The surface this binder covers is a largely hydrophobic stretch of β-strands, bordered by loops and by a helix carrying aromatic side chains. It belongs to a VRR-NUC domain containing protein from an uncultured Caudovirales phage, and the binder is a helical miniprotein of 71 residues. Every structure and outcome here is computed, with no experiment to confirm it.

Target sequence: MTNPPIKQSESHLQQQCVKWLQFQYSSLVWFHVPNGGQRNIREAVRFKREGVKAGVADIILLRPNKSKHGLLIELKTKSGKQSPDQKEFQKQTEFWNYQYSVCRNLDEFMKCVNDYVLNI

Starting binder: QRFTRAQAIELLRLMESPGWRGFAPIIAALIMYFRSQGDAEVLRGAEKMSPEEQHEALESLLRRRIREEEQ

Co-folded model of the target and the binder:
């Protein structure tokens, strides 16, 4: 792959994922963190304890399953990479027994969420 | 996008359960979400609260939402 991903592709993926969640799992506790404007992300960074700066996942599902307290999903284009702050968020959330997943298309997202929810 | 009354009841139930572990980055994410929904006054200064205070503030917010949406 020679071209960098564009912001519209990630935003389009996010819209698809949210629509699917609204259709399939409207009754579960999930939310999308609104990080397009950047203000709310900076407030979250200020809540951190030592070592956490930013990098909150794009979609958060707060329904426990058999093994984890919740599911945190970062959406990336095919060539997108986690930032250092996102990697730190992943490390901390996995330490606290949350599942953290990176999804790069709607099919991956649907499989990830379904597998998570069905692990009861 | 916005929590329904049923989702607010379920989140409150999860936060009160013996097995739930309010973890600071998750609490911060919830506060970010609710502030983006216009609940800034209730959560004013939440970033300076202890984890226990943040948890209580979120519970109070959820109970208020549940009351307001009964009608």
């Amino acid at each position: 792959m020679t071209n960098p991903p564009i912001k519209q592709s990630e935003s389009h993926l996010q819209q698809q994922c949210v629509k699917w969640l609204q259709f399939q799992y409207s009754s579960l506790v999930w939310f999308h963190v609104p990080n397009g404007g950047q203000r709310n992300i900076r407030e979250a960074v200020r809540f951190k304890r030592e070592g956490v700066k930013a990098g909150v996942a794009d979609i958060i599902l707060l329904r426990p399953n058999k093994s984890k307290h919740g599911l945190l999903i970062e959406l990336k284009t095919k060539s997108g990479k986690q930032s250092p702050d996102q990697k730190e968020f992943q490390k901390q959330t996995e330490f606290w027994n949350y599942q953290y997943s990176v999804c790069r298309n709607l099919d991956e997202f649907m499989k990830c969420v379904n597998d998570y929810v069905l692990n009861i | 996008q916005r929590f329904t009354r049923a989702q607010a009841i379920e989140l409150l139930r999860l936060m009160e359960s013996p097995g739930w572990r309010g973890f600071a980055p998750i609490i911060a994410a919830l506060i970010m979400y609710f502030r983006s929904q216009g609940d800034a006054e209730v959560l004013r200064g939440a970033e300076k609260m202890s984890p226990e205070e943040q948890h209580e503030a979120l519970e109070s917010l959820l109970r208020r939402r549940i009351r307001e949406e009964e009608q």

At the start, the binder's Phe3, Glu10 and Leu11 gather around target Val29, while its Gln7 hydrogen-bonds to the backbone of target Ser26 and Leu28. Binder Ile26 rests against target Leu62, Leu72 and Tyr98. The binder's third helix covers target Phe31, and its Arg35 forms a salt bridge with target Glu43. Each variant adds mutations to the working design, the best binder so far.

The first variant has asparagine in place of Gln1, valine in place of Gly22 and valine in place of Ile26, and is predicted to be a far poorer binder than the start. Val22 finds target Gln92 and Thr93, but the binder slides, taking position 26 over to target Phe31 and Val56. Gln7 trades its original hydrogen bonds for the backbone of target Trp30, a rearrangement that may contribute to the loss.

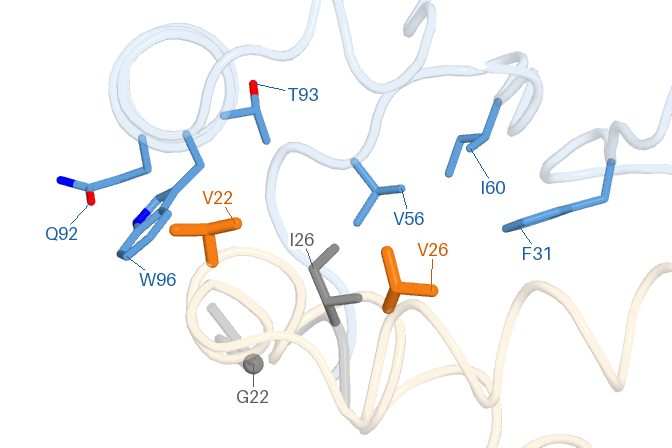
Valine in place of Ile26 and of Gly22, with old side chains gray, new ones orange, and target residues including Phe31, Val56 and Gln92 blue. Each close-up shows one of several predicted models, with close polar atoms joined by dashes; the text goes by what most predictions agree on, which may be fewer bonds.

Next come methionine in place of Phe3, valine in place of Ile26 and leucine in place of Glu69. The predicted call is little change in binding. Met3 only grazes target Val29, Val26 keeps just target Tyr98, and position 69 stays off the interface. A new salt bridge from binder Glu47 to target Arg46 may offset the thinner packing. The mutations are not kept.

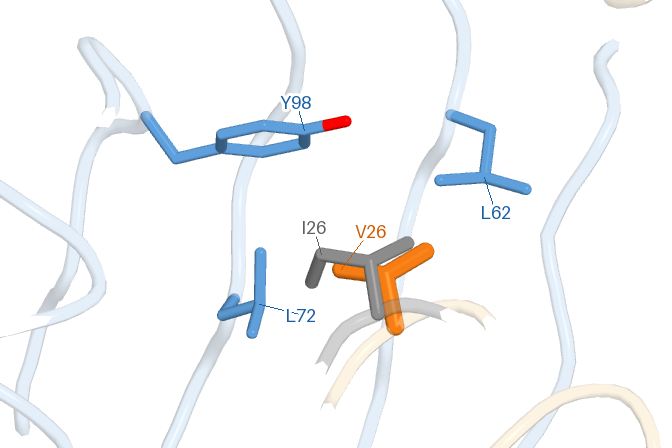
Valine in place of Ile26, beside target Leu62, Leu72 and Tyr98.

The computed verdict on lysine in place of Glu10, phenylalanine in place of Ala28 and glutamine in place of Leu30 is greatly reduced binding. The original residues touch target Val29, Phe47, Phe31 and Leu62, whereas the variant cannot be placed reliably. Extra bulk at 28 or a polar amide against hydrophobic surface at 30 could be responsible.

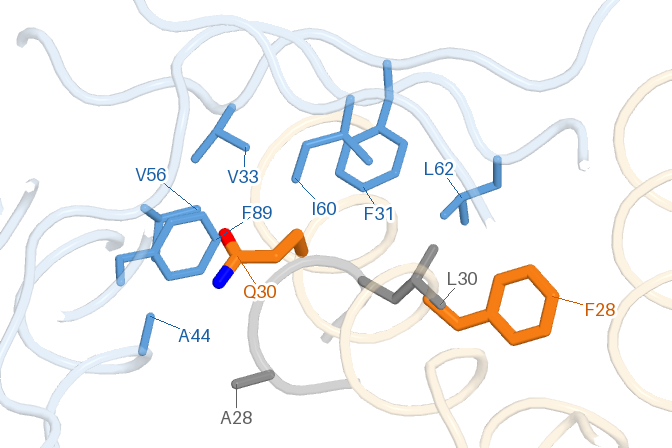
Glutamine in place of Leu30 and phenylalanine in place of Ala28, laid onto the earlier pose near target Phe31, Val33 and Leu62.

With asparagine in place of Gln1, valine in place of Gly22 and lysine in place of Glu59, predicted affinity rises above the working design's. Where glycine had no lasting contact, Val22 nestles against target His69 and Tyr98 and hydrogen-bonds to that tyrosine through its own backbone. Binder Arg21 and Pro25 meet target Trp96 as binder Phe23 leaves it. With Asn1 only brushing the target and Lys59 clear of it, Val22 is the likeliest contributor, though the first variant shows that context matters. All three mutations are carried forward.

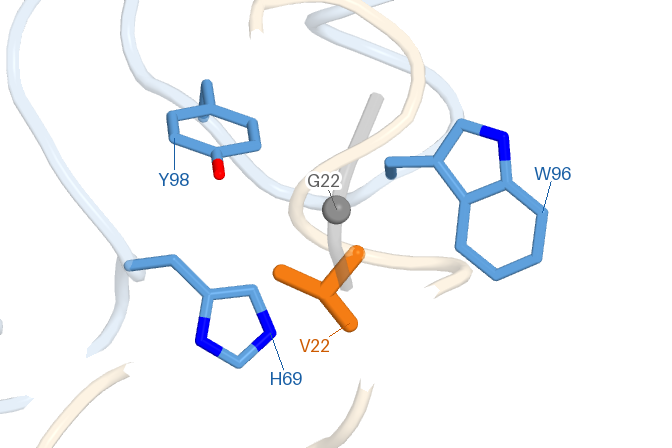
Valine in place of Gly22, with target His69, Trp96 and Tyr98.

The next entry has methionine in place of Ile26, arginine in place of Ala29 and glycine in place of Arg35. The prediction is an impaired binder. It sits differently, with Met26 on target Val33, Val56 and Ile60 and Arg29 hydrogen-bonded to target Asn35, while Gly35 gives up the salt bridge. Arginine may be too large for alanine's old space.

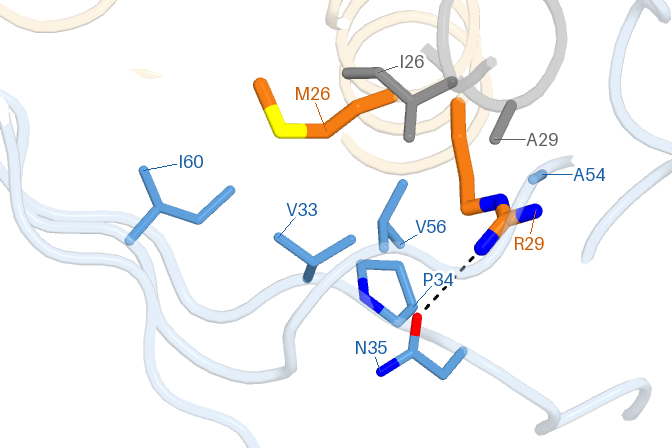
Methionine in place of Ile26 and arginine in place of Ala29, near target Val33, Asn35 and Val56.

Histidine in place of Phe3, methionine in place of Leu30 and aspartate in place of Glu47 shift modelled binding sharply for the worse. In a different pose, His3 loses phenylalanine's packing on target Val29 and Phe31, and Met30 keeps target Phe31 but not Leu62. The shorter Asp47 no longer reaches target Arg46 and Phe47.

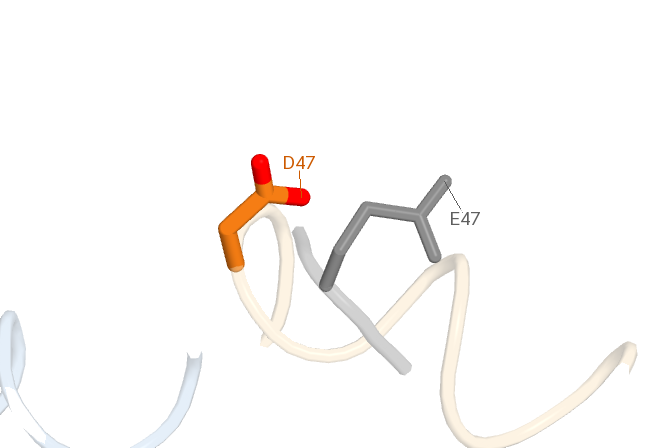
Aspartate in place of Glu47, with no target residue near enough to draw.

Isoleucine in place of Pro18, phenylalanine in place of Ile26 and methionine in place of Ala29 are predicted to make a far poorer binder. No dependable complex emerges. Ile26 already lies against target Leu62, Leu72 and Phe89, and Ala29 skims the target's strands, so enlarging both may overcrowd the interface.

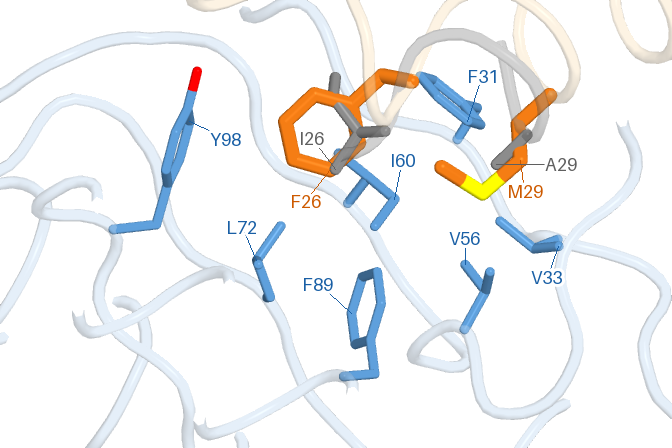
Phenylalanine in place of Ile26 and methionine in place of Ala29, among target Phe31, Ile60 and Phe89.

For valine in place of Glu10, histidine in place of Arg35 and glutamine in place of Ala40, the predicted call is much weaker binding. The binder adopts another pose, where Val10 touches target Leu62 as well as Val29. His35 lets go of target Glu43, and position 40 remains out of contact. These local changes do not clearly explain so large a drop.

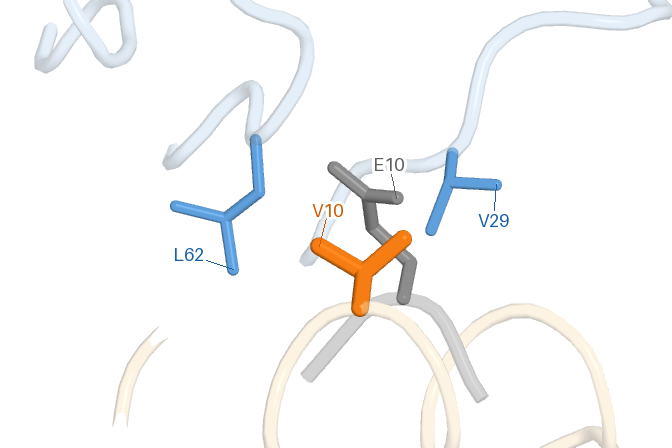
Valine in place of Glu10, next to target Val29 and Leu62.

The verdict on isoleucine in place of Leu11, serine in place of Ala28 and arginine in place of Glu47 is a steep fall in predicted binding. Ile11 still touches target Val29, while Ser28 and Arg47 gain hydrogen bonds to the target backbone at Lys53 and Glu50. However, binder Ile26 and Leu30 leave target Leu62, and Val22 loses its packing against target Tyr98. The polar gains may not repay those losses.

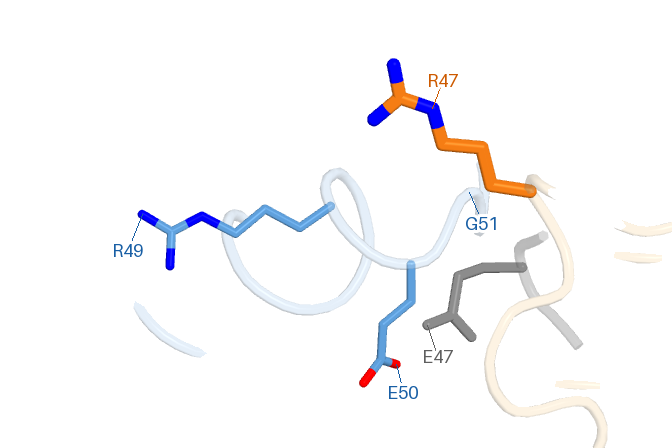
Arginine in place of Glu47, alongside target Arg49, Glu50 and Gly51.

With leucine in place of Phe23, methionine in place of Tyr33 and glutamate in place of Lys48, expected affinity sinks far below the working design's. The binder docks differently, with Leu23 against target Tyr98 and position 48 still free. Met33 lies on target Pro34 and Gly37 instead of Phe31, suggesting that tyrosine's aromatic contact helps seat the third helix.

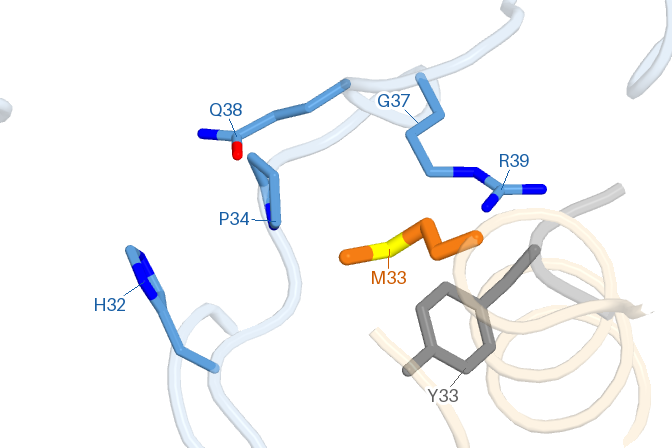
Methionine in place of Tyr33, near target Pro34 and Gly37.

Another variant carries asparagine in place of Gln7, aspartate in place of Leu11 and methionine in place of Arg35. It is predicted to be severely impaired, and its position on the target is uncertain. Asparagine may be too short to reach the target backbone as glutamine does, and aspartate would put a charge against the target's hydrophobic Val29.

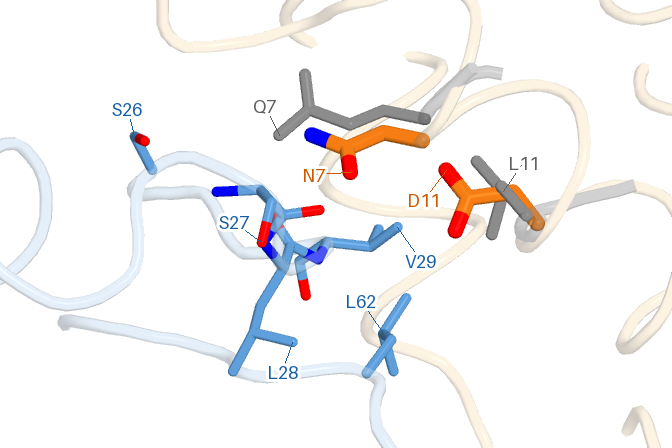
Asparagine in place of Gln7 and aspartate in place of Leu11, laid onto the earlier pose by target Ser26, Leu28 and Val29.

Valine in place of Pro25, glycine in place of Ala40 and asparagine in place of Gln54 move predicted binding strongly downward. Position 25 swaps target Trp96 for Val56 and Phe89, and the displaced binder loses Val22's contact with target His69 and hydrogen bond to target Tyr98. The other mutated sites make little or no contact, so proline's rigid ring may be helping to hold this loop in place.

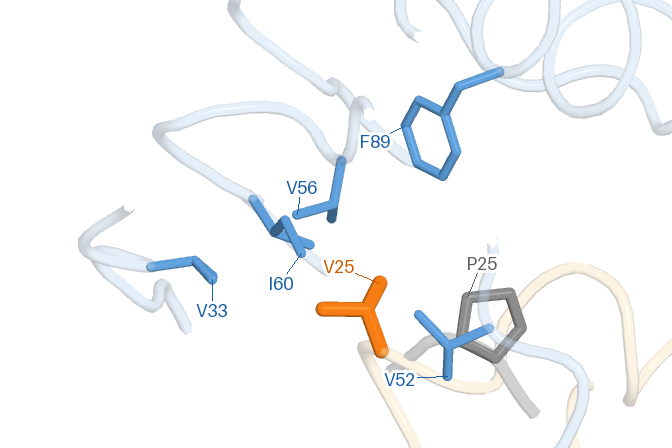
Valine in place of Pro25, with target Val56, Ile60 and Phe89.

Against the working design, tyrosine in place of Phe3, isoleucine in place of Leu11 and valine in place of Ile26 are predicted to leave a much poorer binder. Tyr3 hydrogen-bonds to the backbone of target His32, Ile11 moves from target Val29 to Phe31, and Val26 exchanges target Leu62 and Leu72 for Val56 and Ile60. Gln7 again slips to target Trp30, echoing the first variant.

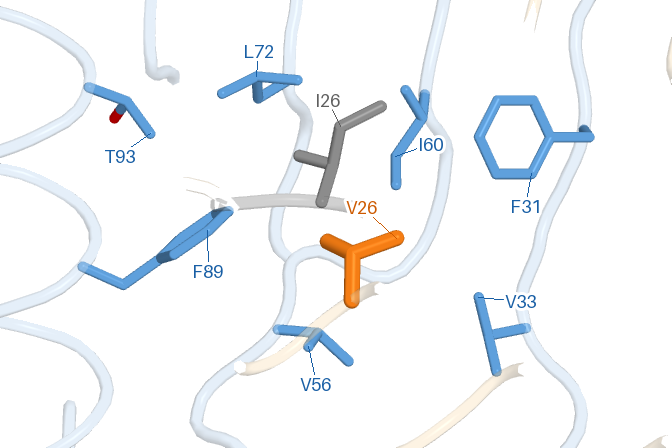
Valine in place of Ile26, among target Val56, Ile60 and Phe89.

Now take alanine in place of Glu10, tyrosine in place of Pro18 and tryptophan in place of Ile26. The predicted call is roughly unchanged binding. Trp26 fits against target Ile60, Leu62 and Tyr98, hydrogen-bonding to the tyrosine, and Tyr18 leans more firmly on target His69 than proline did. Ala10 hardly reaches target Val29, and binder Pro25 leaves target Trp96. Gains and losses seem to cancel, and the working design stays.

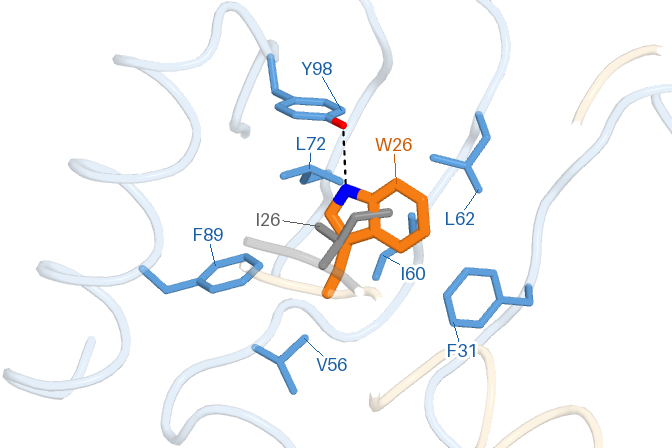
Tryptophan in place of Ile26, beside target Ile60, Leu62 and Tyr98.

The computed verdict on methionine in place of Phe3, glutamine in place of Glu10 and leucine in place of Arg35 is greatly reduced binding. Gln10 adds target Leu62, but Met3 and Leu35 lose their predecessors' contacts, and the binder shifts until Gln7 meets target Trp30. Met3 was tolerated earlier, so the combination may be at fault.

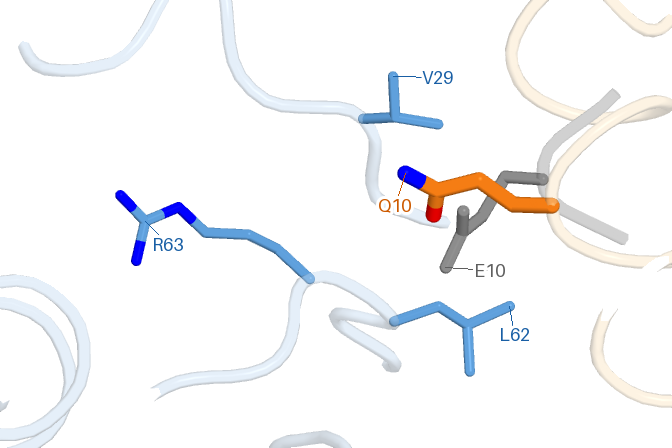
Glutamine in place of Glu10, near target Val29, Leu62 and Arg63.

With tyrosine in place of Phe3, methionine in place of Ile26 and glutamate in place of Ser36, predicted affinity drops far below the working design's. In the altered pose, Tyr3 keeps target Phe31 but loses Val29, and Met26 again settles around target Val56. Glu36 forfeits serine's contacts with target Pro34 and Arg39, perhaps because a longer, charged side chain fits poorly there.

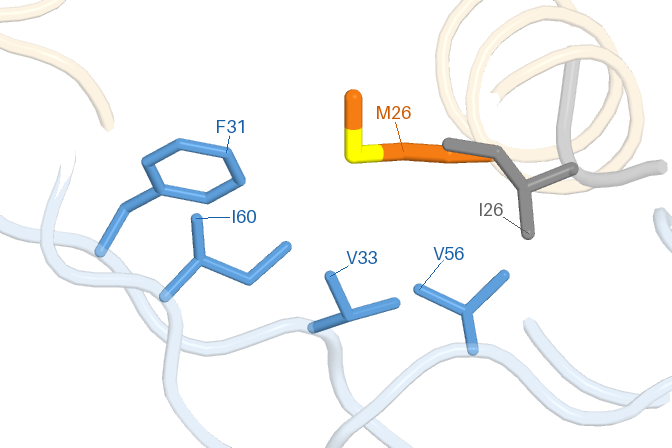
Methionine in place of Ile26, with target Phe31, Val33, Val56 and Ile60.

The entry with tyrosine in place of Val22, valine in place of Ala28 and proline in place of Met32 is modelled as a badly impaired binder. It has no trustworthy placement. Tyrosine may overfill valine's spot by target His69 and Tyr98, while proline, lacking a backbone amide hydrogen, could disrupt the helix facing target Phe47.

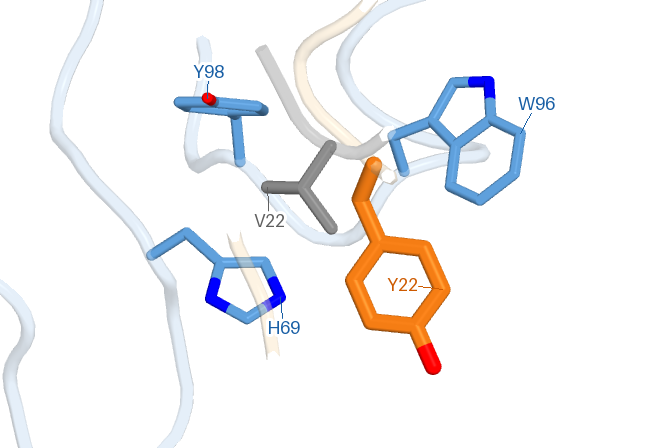
Tyrosine in place of Val22, laid onto the earlier pose by target His69, Trp96 and Tyr98.

Threonine in place of Asn1, tyrosine in place of Gln7 and aspartate in place of Glu10 shift predicted binding very unfavorably. Again, no convincing arrangement appears. Asn1 has scant contact to lose, so likelier causes are the removal of glutamine's hydrogen-bonding amide and the shorter reach toward target Val29.

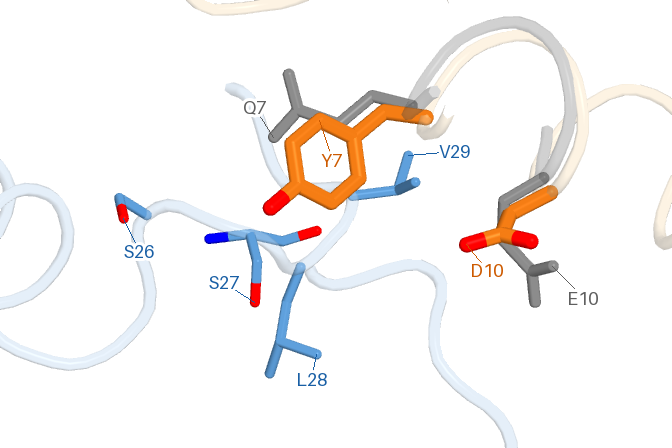
Tyrosine in place of Gln7 and aspartate in place of Glu10, laid onto the earlier pose by target Ser26 through Val29.

Arginine in place of Pro18, glycine in place of Ala29 and leucine in place of Ile31 are predicted to make a better binder. Where proline only grazed target His69, the long Arg18 lies against it and hydrogen-bonds to the backbone of target Leu62 and His69. Gly29 skims the same surface as alanine, and Leu31 loses a faint contact with target Phe47. Arg18 is the most plausible source of the gain, though no variant isolates it. All three mutations are kept.

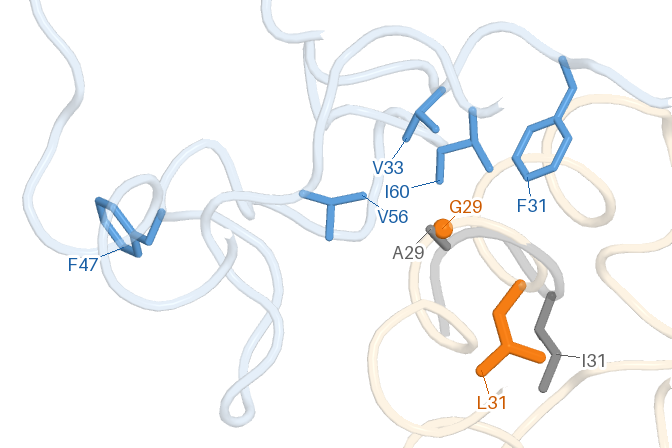
Glycine in place of Ala29 and leucine in place of Ile31, near target Phe31, Val33 and Phe47.

This is the best design overall. It differs from the start by Asn1, Arg18, Val22, Gly29, Leu31 and Lys59, and is predicted to bind far better, with a confidently modelled interface.

Final binder: NRFTRAQAIELLRLMESRGWRVFAPIIAGLLMYFRSQGDAEVLRGAEKMSPEEQHEALKSLLRRRIREEEQ

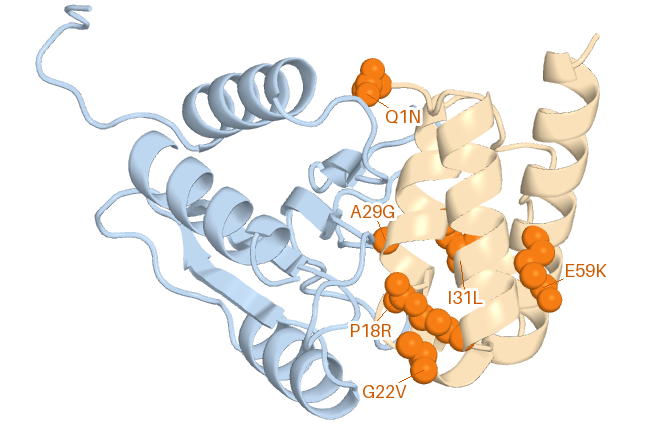
The whole final complex, with the target pale blue, the binder pale orange, and side chains that differ from the start as orange spheres.

Since the mutations come in groups, lessons about single positions are inferences. The predictions favor hydrophobic packing flanked by hydrogen bonds to the target's backbone. On the binder, aromatic Phe3 and Tyr33 and aliphatic Leu11 and Leu30 cover target Val29 and Phe31, while Ile26 occupies the patch formed by target Leu62, Leu72, Phe89 and Tyr98, where tryptophan also appears tolerable. Around these, the favored binder has glutamine at 7 to reach target Ser26 and Leu28, a long hydrogen-bond donor at 18 for target Leu62 and His69, and a compact hydrophobic residue at 22 against target His69 and Tyr98. It also keeps proline at 25 and small residues at 28 and 29.

The predictions disfavor replacing binder Gln7, putting polar side chains at 11 or 30, adding bulk at 28 or 29, and introducing proline into the third helix. Every variant replacing binder Arg35 fares worse, yet its salt bridge is absent from the final design, so that contact appears dispensable. Above all, they disfavor new contacts that come at the cost of the pose: every variant that shifts or reseats the binder is predicted to bind more weakly.